A binder at this site on muconolactone Delta-isomerase from Ornithinimicrobium faces a mixed surface. A helix and its neighbouring loops present leucines, prolines and aromatic rings beside several acidic groups and an arginine. The chemical problem is to cover the nonpolar parts while leaving each charge with either water or a partner.

The target sequence: MLYMVRMQVNLPPDLDPDLRERLVAAEKEYSQGLQREGKIAGIWRVSGQFANYCLFDVADHEELHACVSGLPMFGWISTQVEALSRHPNAIG

The starting antibody Fv: VH: EVTLKESGPALVKPTQTLTLTCTFSGFSLNKLVEAIGWIRQPPGKALEWLANIFYDDKKHYNPSLKNRLTISKDTSKNQVVLTMTNMDPVDTATYYCARIFFYYVDVWGQGTMVTVSS VL: DIQMTQSPSSLSASVGDRVTITCLASEDIYKFLAWYQQKPGKAPKLLIYAAAQLQSGVPSRFSGSGSGTDYTLTISSLQPEDFATYYCQQYKKTSTTFGGGTKVEIK

Computed backbone of the complex, before any changes:
Amino acid sequence: MLYMVRMQVNLPPDLDPDLRERLVAAEKEYSQGLQREGKIAGIWRVSGQFANYCLFDVADHEELHACVSGLPMFGWISTQVEALSRHPNAIG
Amino acid sequence: EVTLKESGPALVKPTQTLTLTCTFSGFSLNKLVEAIGWIRQPPGKALEWLANIFYDDKKHYNPSLKNRLTISKDTSKNQVVLTMTNMDPVDTATYYCARIFFYYVDVWGQGTMVTVSS
Amino acid sequence: DIQMTQSPSSLSASVGDRVTITCLASEDIYKFLAWYQQKPGKAPKLLIYAAAQLQSGVPSRFSGSGSGTDYTLTISSLQPEDFATYYCQQYKKTSTTFGGGTKVEIK
């Protein structure tokens, strides 16, 4: 099942630089892991914002929640989730 | 299973240096977000953080105690060592080794009681 | 250093009661807050991290909330094993600090 997730990152501007560095590194490692497992089918920067669109390809909403809630930054991310179905006009 | 075990003297005289060893098992210290740290608790009192050491050897110390504390690791032995100089009776406490994740504690050792007296 | 003020310092409650413990930070800690439970003679145990995220294996009767400087731990229906001392911790800064603790006693 496909889910498009918009994630807005809301880290404090005065976050300790060391904590910020470790959190960013952990987030990158985790999200790249999900991409290698095929659970993230695509990730894009919202241009000009500390935000992304992340296309999940997972079994159901329970797996989606496990993946999203496991993000190191989850406590500081605002998310919007849309479940996607096949479009009859898709080529292929 | 993740475990941490503190070892060191139960009794230390004033002015002496305390050396505590934490031996951990069930995980390897190999992630940027992971550290081993030390927290103490005087009898009947609140928890006080002492020091952390991360896998990349970055160290942080409680500012009020930093001149008395040294933390180091030996990854070949899965050990972290804390030394605290110039011990005083007010330093009497239970000392905990801990696994740190993003600066909060996800696993605590059982703790070791250290008494500072003549 | 960020100072953490816990209230109350102690409370008495009965099994089945809803218990609320508060933690006030001296500045905005942006949900970089953890809660711990400690029973007498035992090491603390993590309950909640990131202000509201329940640690694996912790019963769902525990919940955390708050933002900014004001944070709350709630036990929805107090059980006999929940009589303990509870501590909050800020980890917004590397100089992490704990609250003074709240002792929950049987009424």
């Amino acid at each position: 099942m496909l889910y498009m997730v918009r994630m807005q990152v809301n880290l404090p501007p005065d976050l300790d630089p060391d904590l910020r560095e470790r959190l960013v590194a952990a987030e990158k490692e985790y999200s790249q892991g999900l991409q290698r497992e095929g659970k993230i089918a695509g990730i894009w920067r919202v241009s000009g914002q500390f935000a992304n669109y992340c296309l999940f390809d997972v079994a159901d909403h329970e797996e989606l929640h496990a993946c999203v809630s496991g993000l190191p930054m989850f406590g500081w991310i605002s998310t919007q989730v849309e479940a996607l179905s096949r479009h009859p006009n898709a080529i292929g | 299973e993740v475990t941490l075990k503190e070892s060191g003297p139960a009794l230390v005289k004033p002015t002496q240096t305390l050396t505590l060893t934490c031996t951990f098992s069930g995980f390897s210290l190999n992630k940027l977000v992971e550290a081993i740290g030390w927290i103490r608790q005087p009898p009947g009192k609140a928890l006080e953080w002492l020091a952390n050491i991360f896998y990349d050897d970055k160290k942080h110390y409680n500012p009020s105690l930093k001149n008395r504390l040294t933390i180091s690791k030996d990854t070949s032995k899965n050990q972290v060592v804390l030394t605290m100089t110039n011990m005083d009776p007010v330093d009497t406490a239970t000392y905990y080794c801990a696994r740190i994740f993003f600066y909060y504690v996800d696993v605590w050792g059982q703790g070791t009681m250290v008494t500072v007296s003549s | 250093d960020i100072q953490m003020t816990q209230s109350p310092s102690s409370l008495s409650a009965s099994v089945g009661d809803r218990v609320t413990i508060t933690c006030l930070a001296s500045e905005d800690i942006y949900k970089f807050l953890a809660w711990y439970q400690q029973k007498p003679g035992k090491a603390p145990k993590l309950l909640i991290y990131a202000a509201a995220q329940l640690q694996s294996g912790v019963p769902s009767r525990f919940s955390g909330s708050g933002s900014g400087t004001d944070y709350t731990l709630t036990i929805s229906s107090l059980q006999p094993e929940d009589f303990a001392t509870y501590y909050c911790q800020q980890y917004k800064k590397t100089s992490t600090t704990f609250g003074g603790g709240t002792k929950v006693e049987i009424k």

All structures described here were computed models of the complex, and the binding outcomes were predicted from them rather than measured. Numbering runs sequentially along each chain and follows no antibody scheme. Binder residues carry VH or VL, and residues without a prefix belong to the target.

## Round 1: VH F102L and VL Y30H

The run began with the paired replacement VH F102L/VL Y30H. In CDR-H3, VH Phe102 lay against the target's Arg22, Leu23, Ala26 and Pro72. In CDR-L1, VL Tyr30 rested on Pro12 and made a backbone hydrogen bond with Trp76.

The pair was predicted to be very helpful and became the running best. VH Leu102 kept Arg22 and Leu23 but exchanged Ala26 and Pro72 for Leu19, while VL His30 preserved the tyrosine's contacts. A branched side chain may have fitted the helix better than a flat ring, although this round alone could not divide the credit.

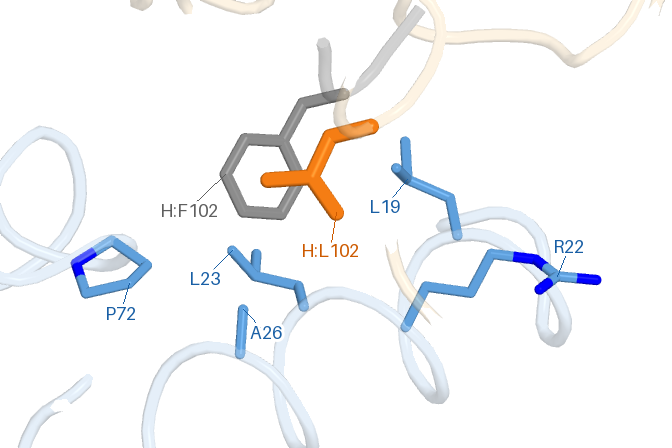
VH F102L beside Leu19, Arg22, Leu23, Ala26 and Pro72, with the old side chain in gray, the new one in orange and target residues in blue. Only one of the repeated predictions is pictured each time, with dashes for its possible hydrogen bonds; the discussion ignores those that don't recur across predictions.

## Round 2: VL F32Y

VL F32Y added a hydroxyl to a CDR-L1 ring that sat among Pro12, Leu15, Leu19, Leu23 and Trp76. This was expected to hurt binding badly, so the phenylalanine stayed.

The tyrosine kept the same neighbours, and elsewhere VL Glu27 came close to the like-charged Asp14. The hydroxyl probably had to shed water in a nonpolar pocket that offered no hydrogen bond in return.

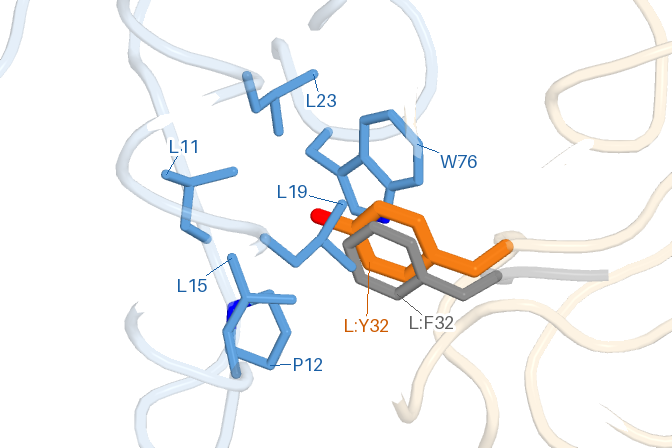
VL F32Y among target residues Pro12, Leu15, Leu19, Leu23 and Trp76.

## Round 3: VL K92Y

In CDR-L3, VL Lys92 formed a salt bridge with Asp14. Its replacement, VL K92Y, was expected to help, and it joined the running best.

The tyrosine hydrogen-bonded to Asp14 and laid its ring against Pro12 and Leu15. Exposed salt bridges often contribute little because water competes for both charges, so covering the nonpolar part of this loop was plausibly the better bargain.

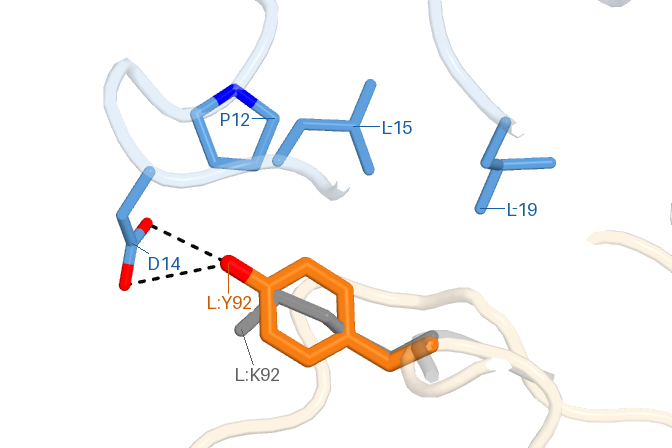
VL K92Y beside the target's Pro12, Asp14 and Leu15.

## Round 4: VH Y103H

VH Y103H changed the CDR-H3 tyrosine that hydrogen-bonded to Asp18 and leaned on Leu19. It was predicted to be harmless but offered no gain, and it was not carried forward.

Histidine reproduced both interactions. A ring bearing a hydrogen-bonding group appeared to be enough here.

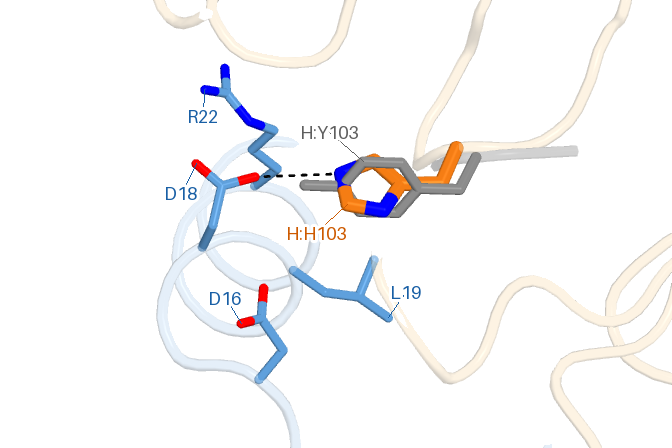
VH Y103H with target residues Asp16, Asp18, Leu19 and Arg22.

## Round 5: VH L102F

VH Leu102 contacted Leu19, Arg22 and Leu23 on the helix, and VH L102F put an aromatic ring in its place. The change was predicted to be very harmful, and the running best kept leucine.

Phenylalanine resumed its starting contacts, reaching Ala26 and Pro72 but missing Leu19. Because VL His30 remained, this reversal showed that the leucine mattered in its own right, perhaps because it sat more snugly against the helix.

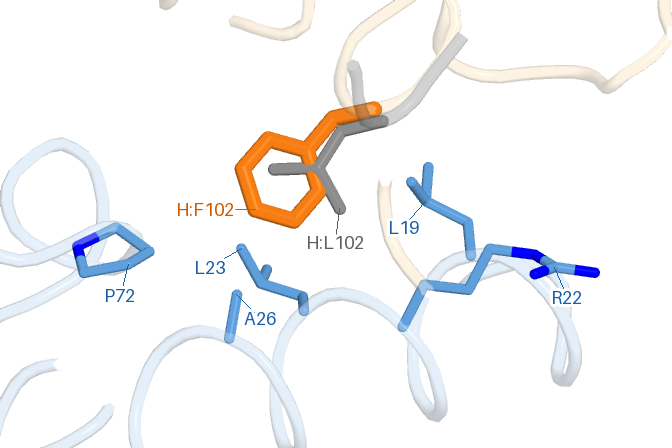
VH L102F against the target's Leu19, Arg22, Leu23, Ala26 and Pro72.

## Round 6: VH K58A/L102W

VH K58A/L102W altered a CDR-H2 lysine that only grazed Asp18 and Arg22, together with the leucine seated on Leu19, Arg22 and Leu23. The combination was expected to hurt severely, and neither replacement was kept.

VH Ala58 had only a marginal contact with Arg22. VH Trp102 met Leu23, Ala26 and Pro72 but left Leu19 and Arg22. The bulky indole was a reasonable suspect, though its effect could not be separated here from the loss of the lysine.

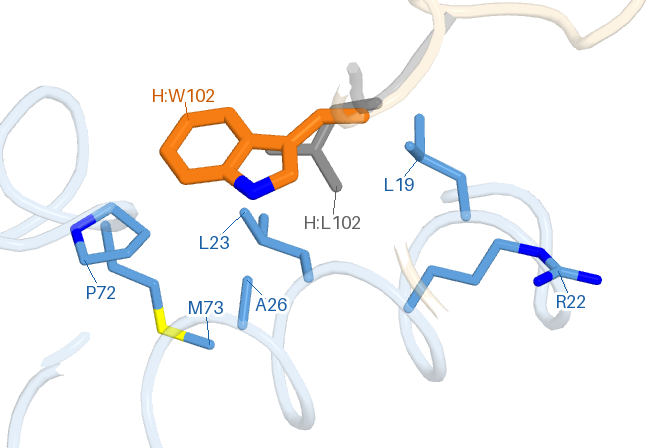
VH L102W with target residues Leu19, Arg22, Leu23, Ala26, Pro72 and Met73.

## Round 7: VL F32V

With VL F32V, a small branched side chain replaced the ring that spanned Pro12, Leu15, Leu19, Leu23 and Trp76. Valine was predicted to be strongly harmful, leaving the running best unchanged.

It reached only Trp76, and both VL Lys31 and VL Ala50 lost contact with that tryptophan. Hydrophobic character alone seemed insufficient without the length to reach the leucines.

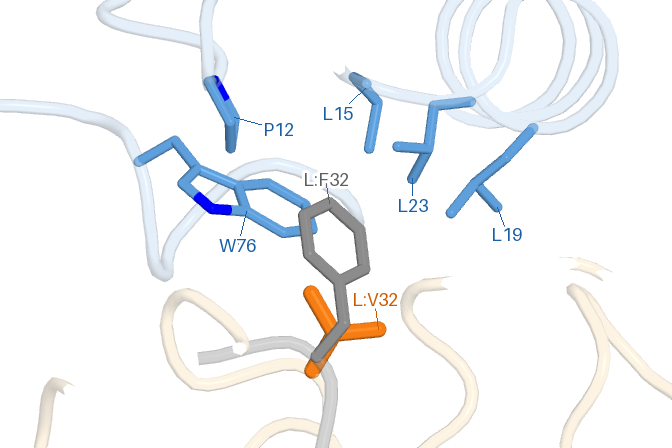
VL F32V amid the target's Pro12, Leu15, Leu19, Leu23 and Trp76.

## Round 8: VH L102W

The single replacement VH L102W enlarged the side chain lying on Leu19, Arg22 and Leu23. It was expected to hurt a great deal and was dropped.

The indole touched Arg22, Leu23 and Pro72. Elsewhere, VH Leu32 came away from Ala25, and VL Lys31 gained a hydrogen bond to the backbone of Gly75. Tryptophan was therefore damaging even with VH Lys58 present. Like phenylalanine, it extended toward Pro72, which suggested that large rings fitted poorly where leucine had sat.

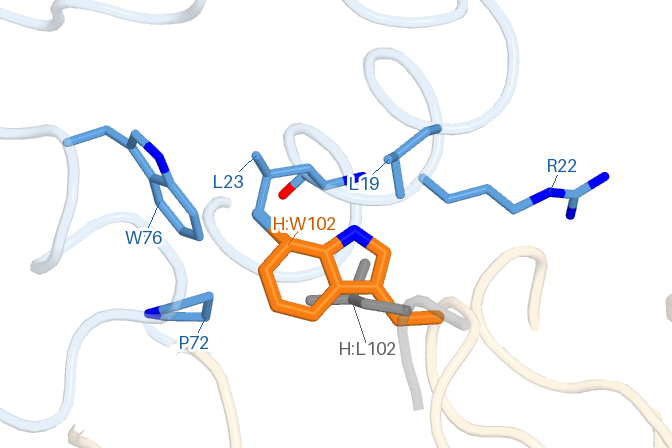
VH L102W near target residues Leu19, Arg22, Leu23, Pro72 and Trp76.

## Round 9: VL F32W

VL F32W placed a larger aromatic where phenylalanine met Pro12, Leu15, Leu19, Leu23 and Trp76. Predicted to be highly harmful, it did not enter the running best.

The tryptophan held the leucines and Trp76 but lost Pro12. That modest change hardly explained so large a penalty, although the indole may have been the wrong shape for the pocket.

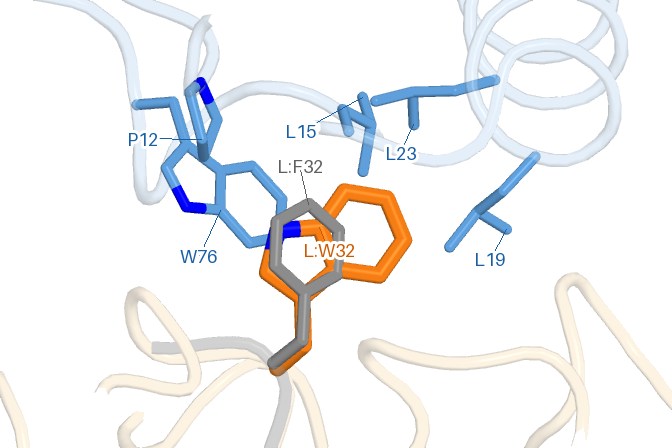
VL F32W surrounded by the target's Pro12, Leu15, Leu19, Leu23 and Trp76.

## Round 10: VL Y92I

VL Tyr92 covered Pro12 and Leu15 and hydrogen-bonded to Asp14. Making it aliphatic through VL Y92I was expected neither to help nor to hurt, so tyrosine remained.

Isoleucine retained only Leu15, while VH Tyr103 picked up a hydrogen bond to the backbone of Leu19. Unless that bond compensated, nonpolar contact with Leu15 probably mattered more than engaging Asp14.

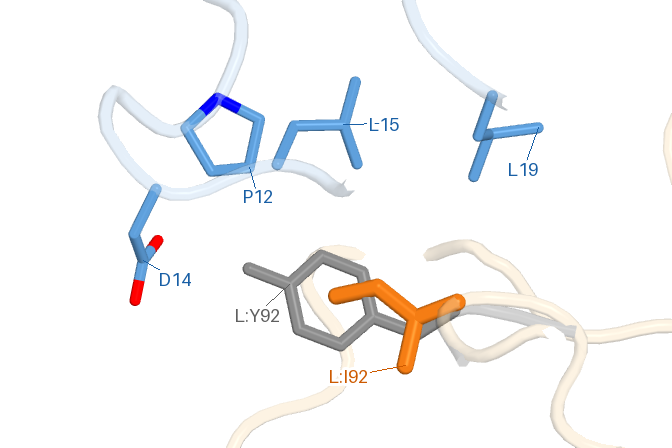
VL Y92I next to target residues Pro12, Asp14 and Leu15.

## Round 11: VH L102N

VH L102N exchanged the leucine against Leu19, Arg22 and Leu23 for an amide of similar size. The replacement was predicted to be harmful, though less so than the aromatics, and was set aside.

Asparagine touched only Leu23. Its polar end was presumably a poor match for the target's leucines and the aliphatic stem of Arg22.

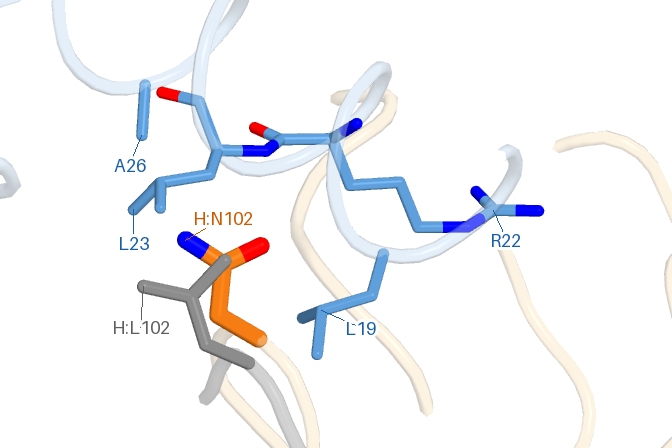
VH L102N facing the target's Leu19, Arg22, Leu23 and Ala26.

## Round 12: VL F32Y

VL F32Y was made with VL Tyr92 now in place, at the ring contacting Pro12, Leu15, Leu19, Leu23 and Trp76. As in round 2, it was expected to hurt greatly, and phenylalanine was retained.

This time the tyrosine lost Pro12 and Leu23, and VH Leu32 lost Ala25. Since the two tyrosine models differed in contacts but shared an outcome, the hydroxyl's nonpolar surroundings seemed the likeliest common cause.

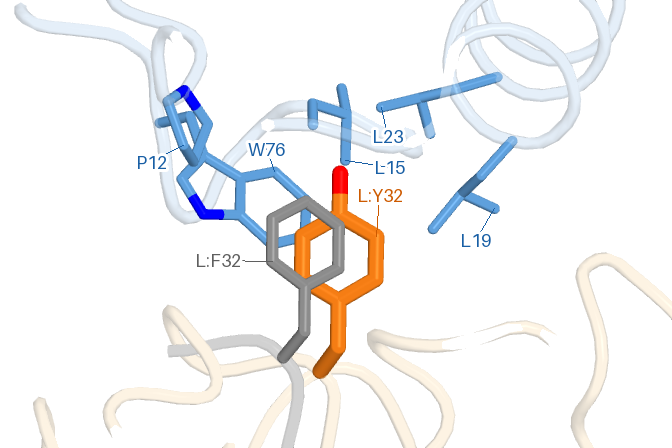
VL F32Y shown with Pro12, Leu15, Leu19, Leu23 and Trp76 of the target.

## Round 13: VL H30I

VL His30 rested on Pro12 and made a backbone hydrogen bond with Trp76. The replacement VL H30I was predicted to be harmful, so histidine stayed.

Isoleucine kept both interactions, but nearby VL Phe32 lost touch with Pro12. The cost may have been indirect, with a beta-branched side chain disturbing packing that histidine and tyrosine had both allowed.

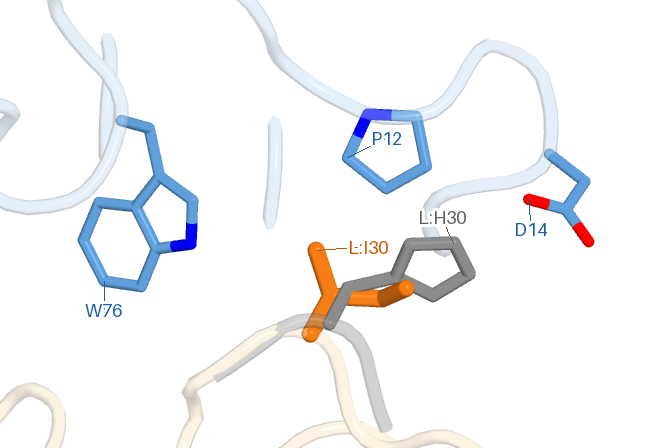
VL H30I beside target residues Pro12, Asp14 and Trp76.

## Round 14: VL Q53S

VL Q53S shortened a CDR-L2 glutamine that lay against Phe74. Serine was predicted to be harmless, and with nothing gained the running best stood.

The new side chain made no consistent contact with the target, which implied that the glutamine's contact with Phe74 contributed little.

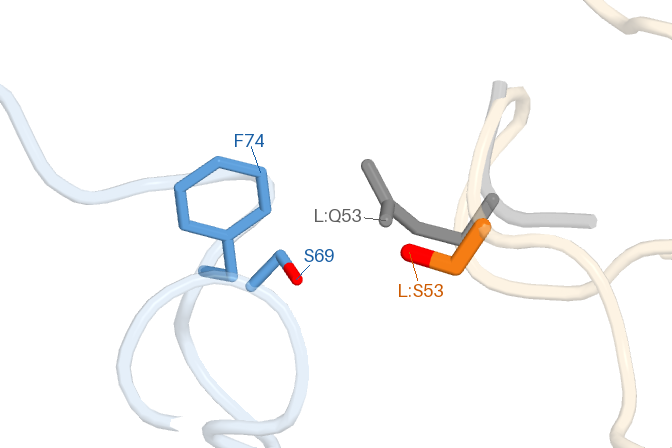
VL Q53S with the target's Ser69 and Phe74.

## Round 15: VH V33A

VH V33A trimmed a CDR-H1 valine that touched Ala26. This replacement was expected to help and was taken into the running best.

Alanine only brushed Arg22 and Ala26, and VH Leu32 lost its packing against Arg22. These contacts did not explain the gain. One possibility is that less bulk let the helix settle more comfortably against VH.

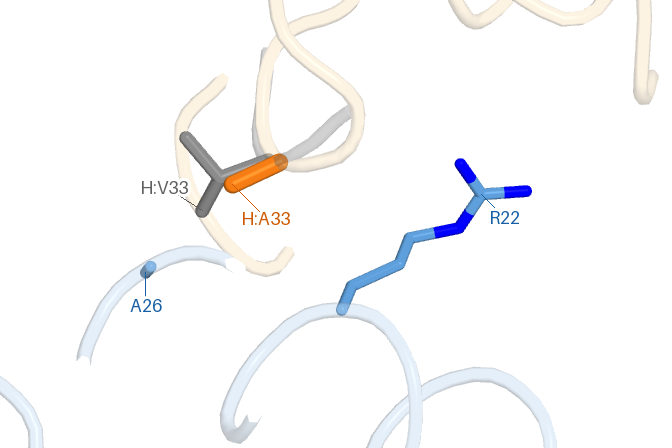
VH V33A near target residues Arg22 and Ala26.

## The overall best design

The best design combined VH V33A/F102L with VL Y30H/K92Y. It was predicted to bind far better than the start, and its interface was modelled with confidence.

Its sequence: VH: EVTLKESGPALVKPTQTLTLTCTFSGFSLNKLAEAIGWIRQPPGKALEWLANIFYDDKKHYNPSLKNRLTISKDTSKNQVVLTMTNMDPVDTATYYCARIFLYYVDVWGQGTMVTVSS VL: DIQMTQSPSSLSASVGDRVTITCLASEDIHKFLAWYQQKPGKAPKLLIYAAAQLQSGVPSRFSGSGSGTDYTLTISSLQPEDFATYYCQQYYKTSTTFGGGTKVEIK

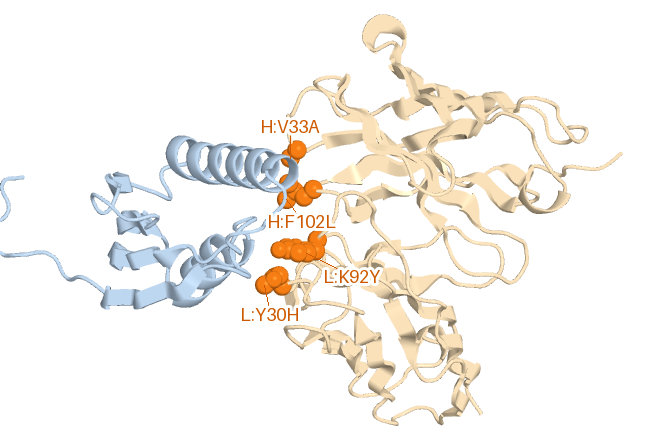
The whole final complex, with the target in pale blue, the binder in pale orange and the side chains that differ from the start as orange spheres.

## What this target wants from a binder

Above all, the predictions favored closely fitted nonpolar side chains at VL 32 and VH 102. Phenylalanine suited VL 32, between Pro12, Leu15, Leu19, Leu23 and Trp76, where valine, tryptophan and tyrosine all fared far worse. Leucine suited VH 102, which in the final model lay on Arg22, Leu23 and Ala26. Large aromatics were strongly disfavored there, and asparagine less severely.

Around that core, the models preferred tyrosine to lysine at VL 92, with isoleucine doing about as well, which pointed to nonpolar cover for Leu15. They favored alanine over valine at VH 33 and histidine over isoleucine at VL 30, although histidine was never compared with the original tyrosine on its own. VH 103 accepted either tyrosine or histidine as a partner for Asp18, and VL 53 tolerated shortening. The final salt bridges, VH Asp56 with Arg22 and VH Lys31 with Glu29, went untested. Overall, the predictions favored covering the target's leucine-rich patch while avoiding extra bulk, polar groups or lost reach at the two core positions.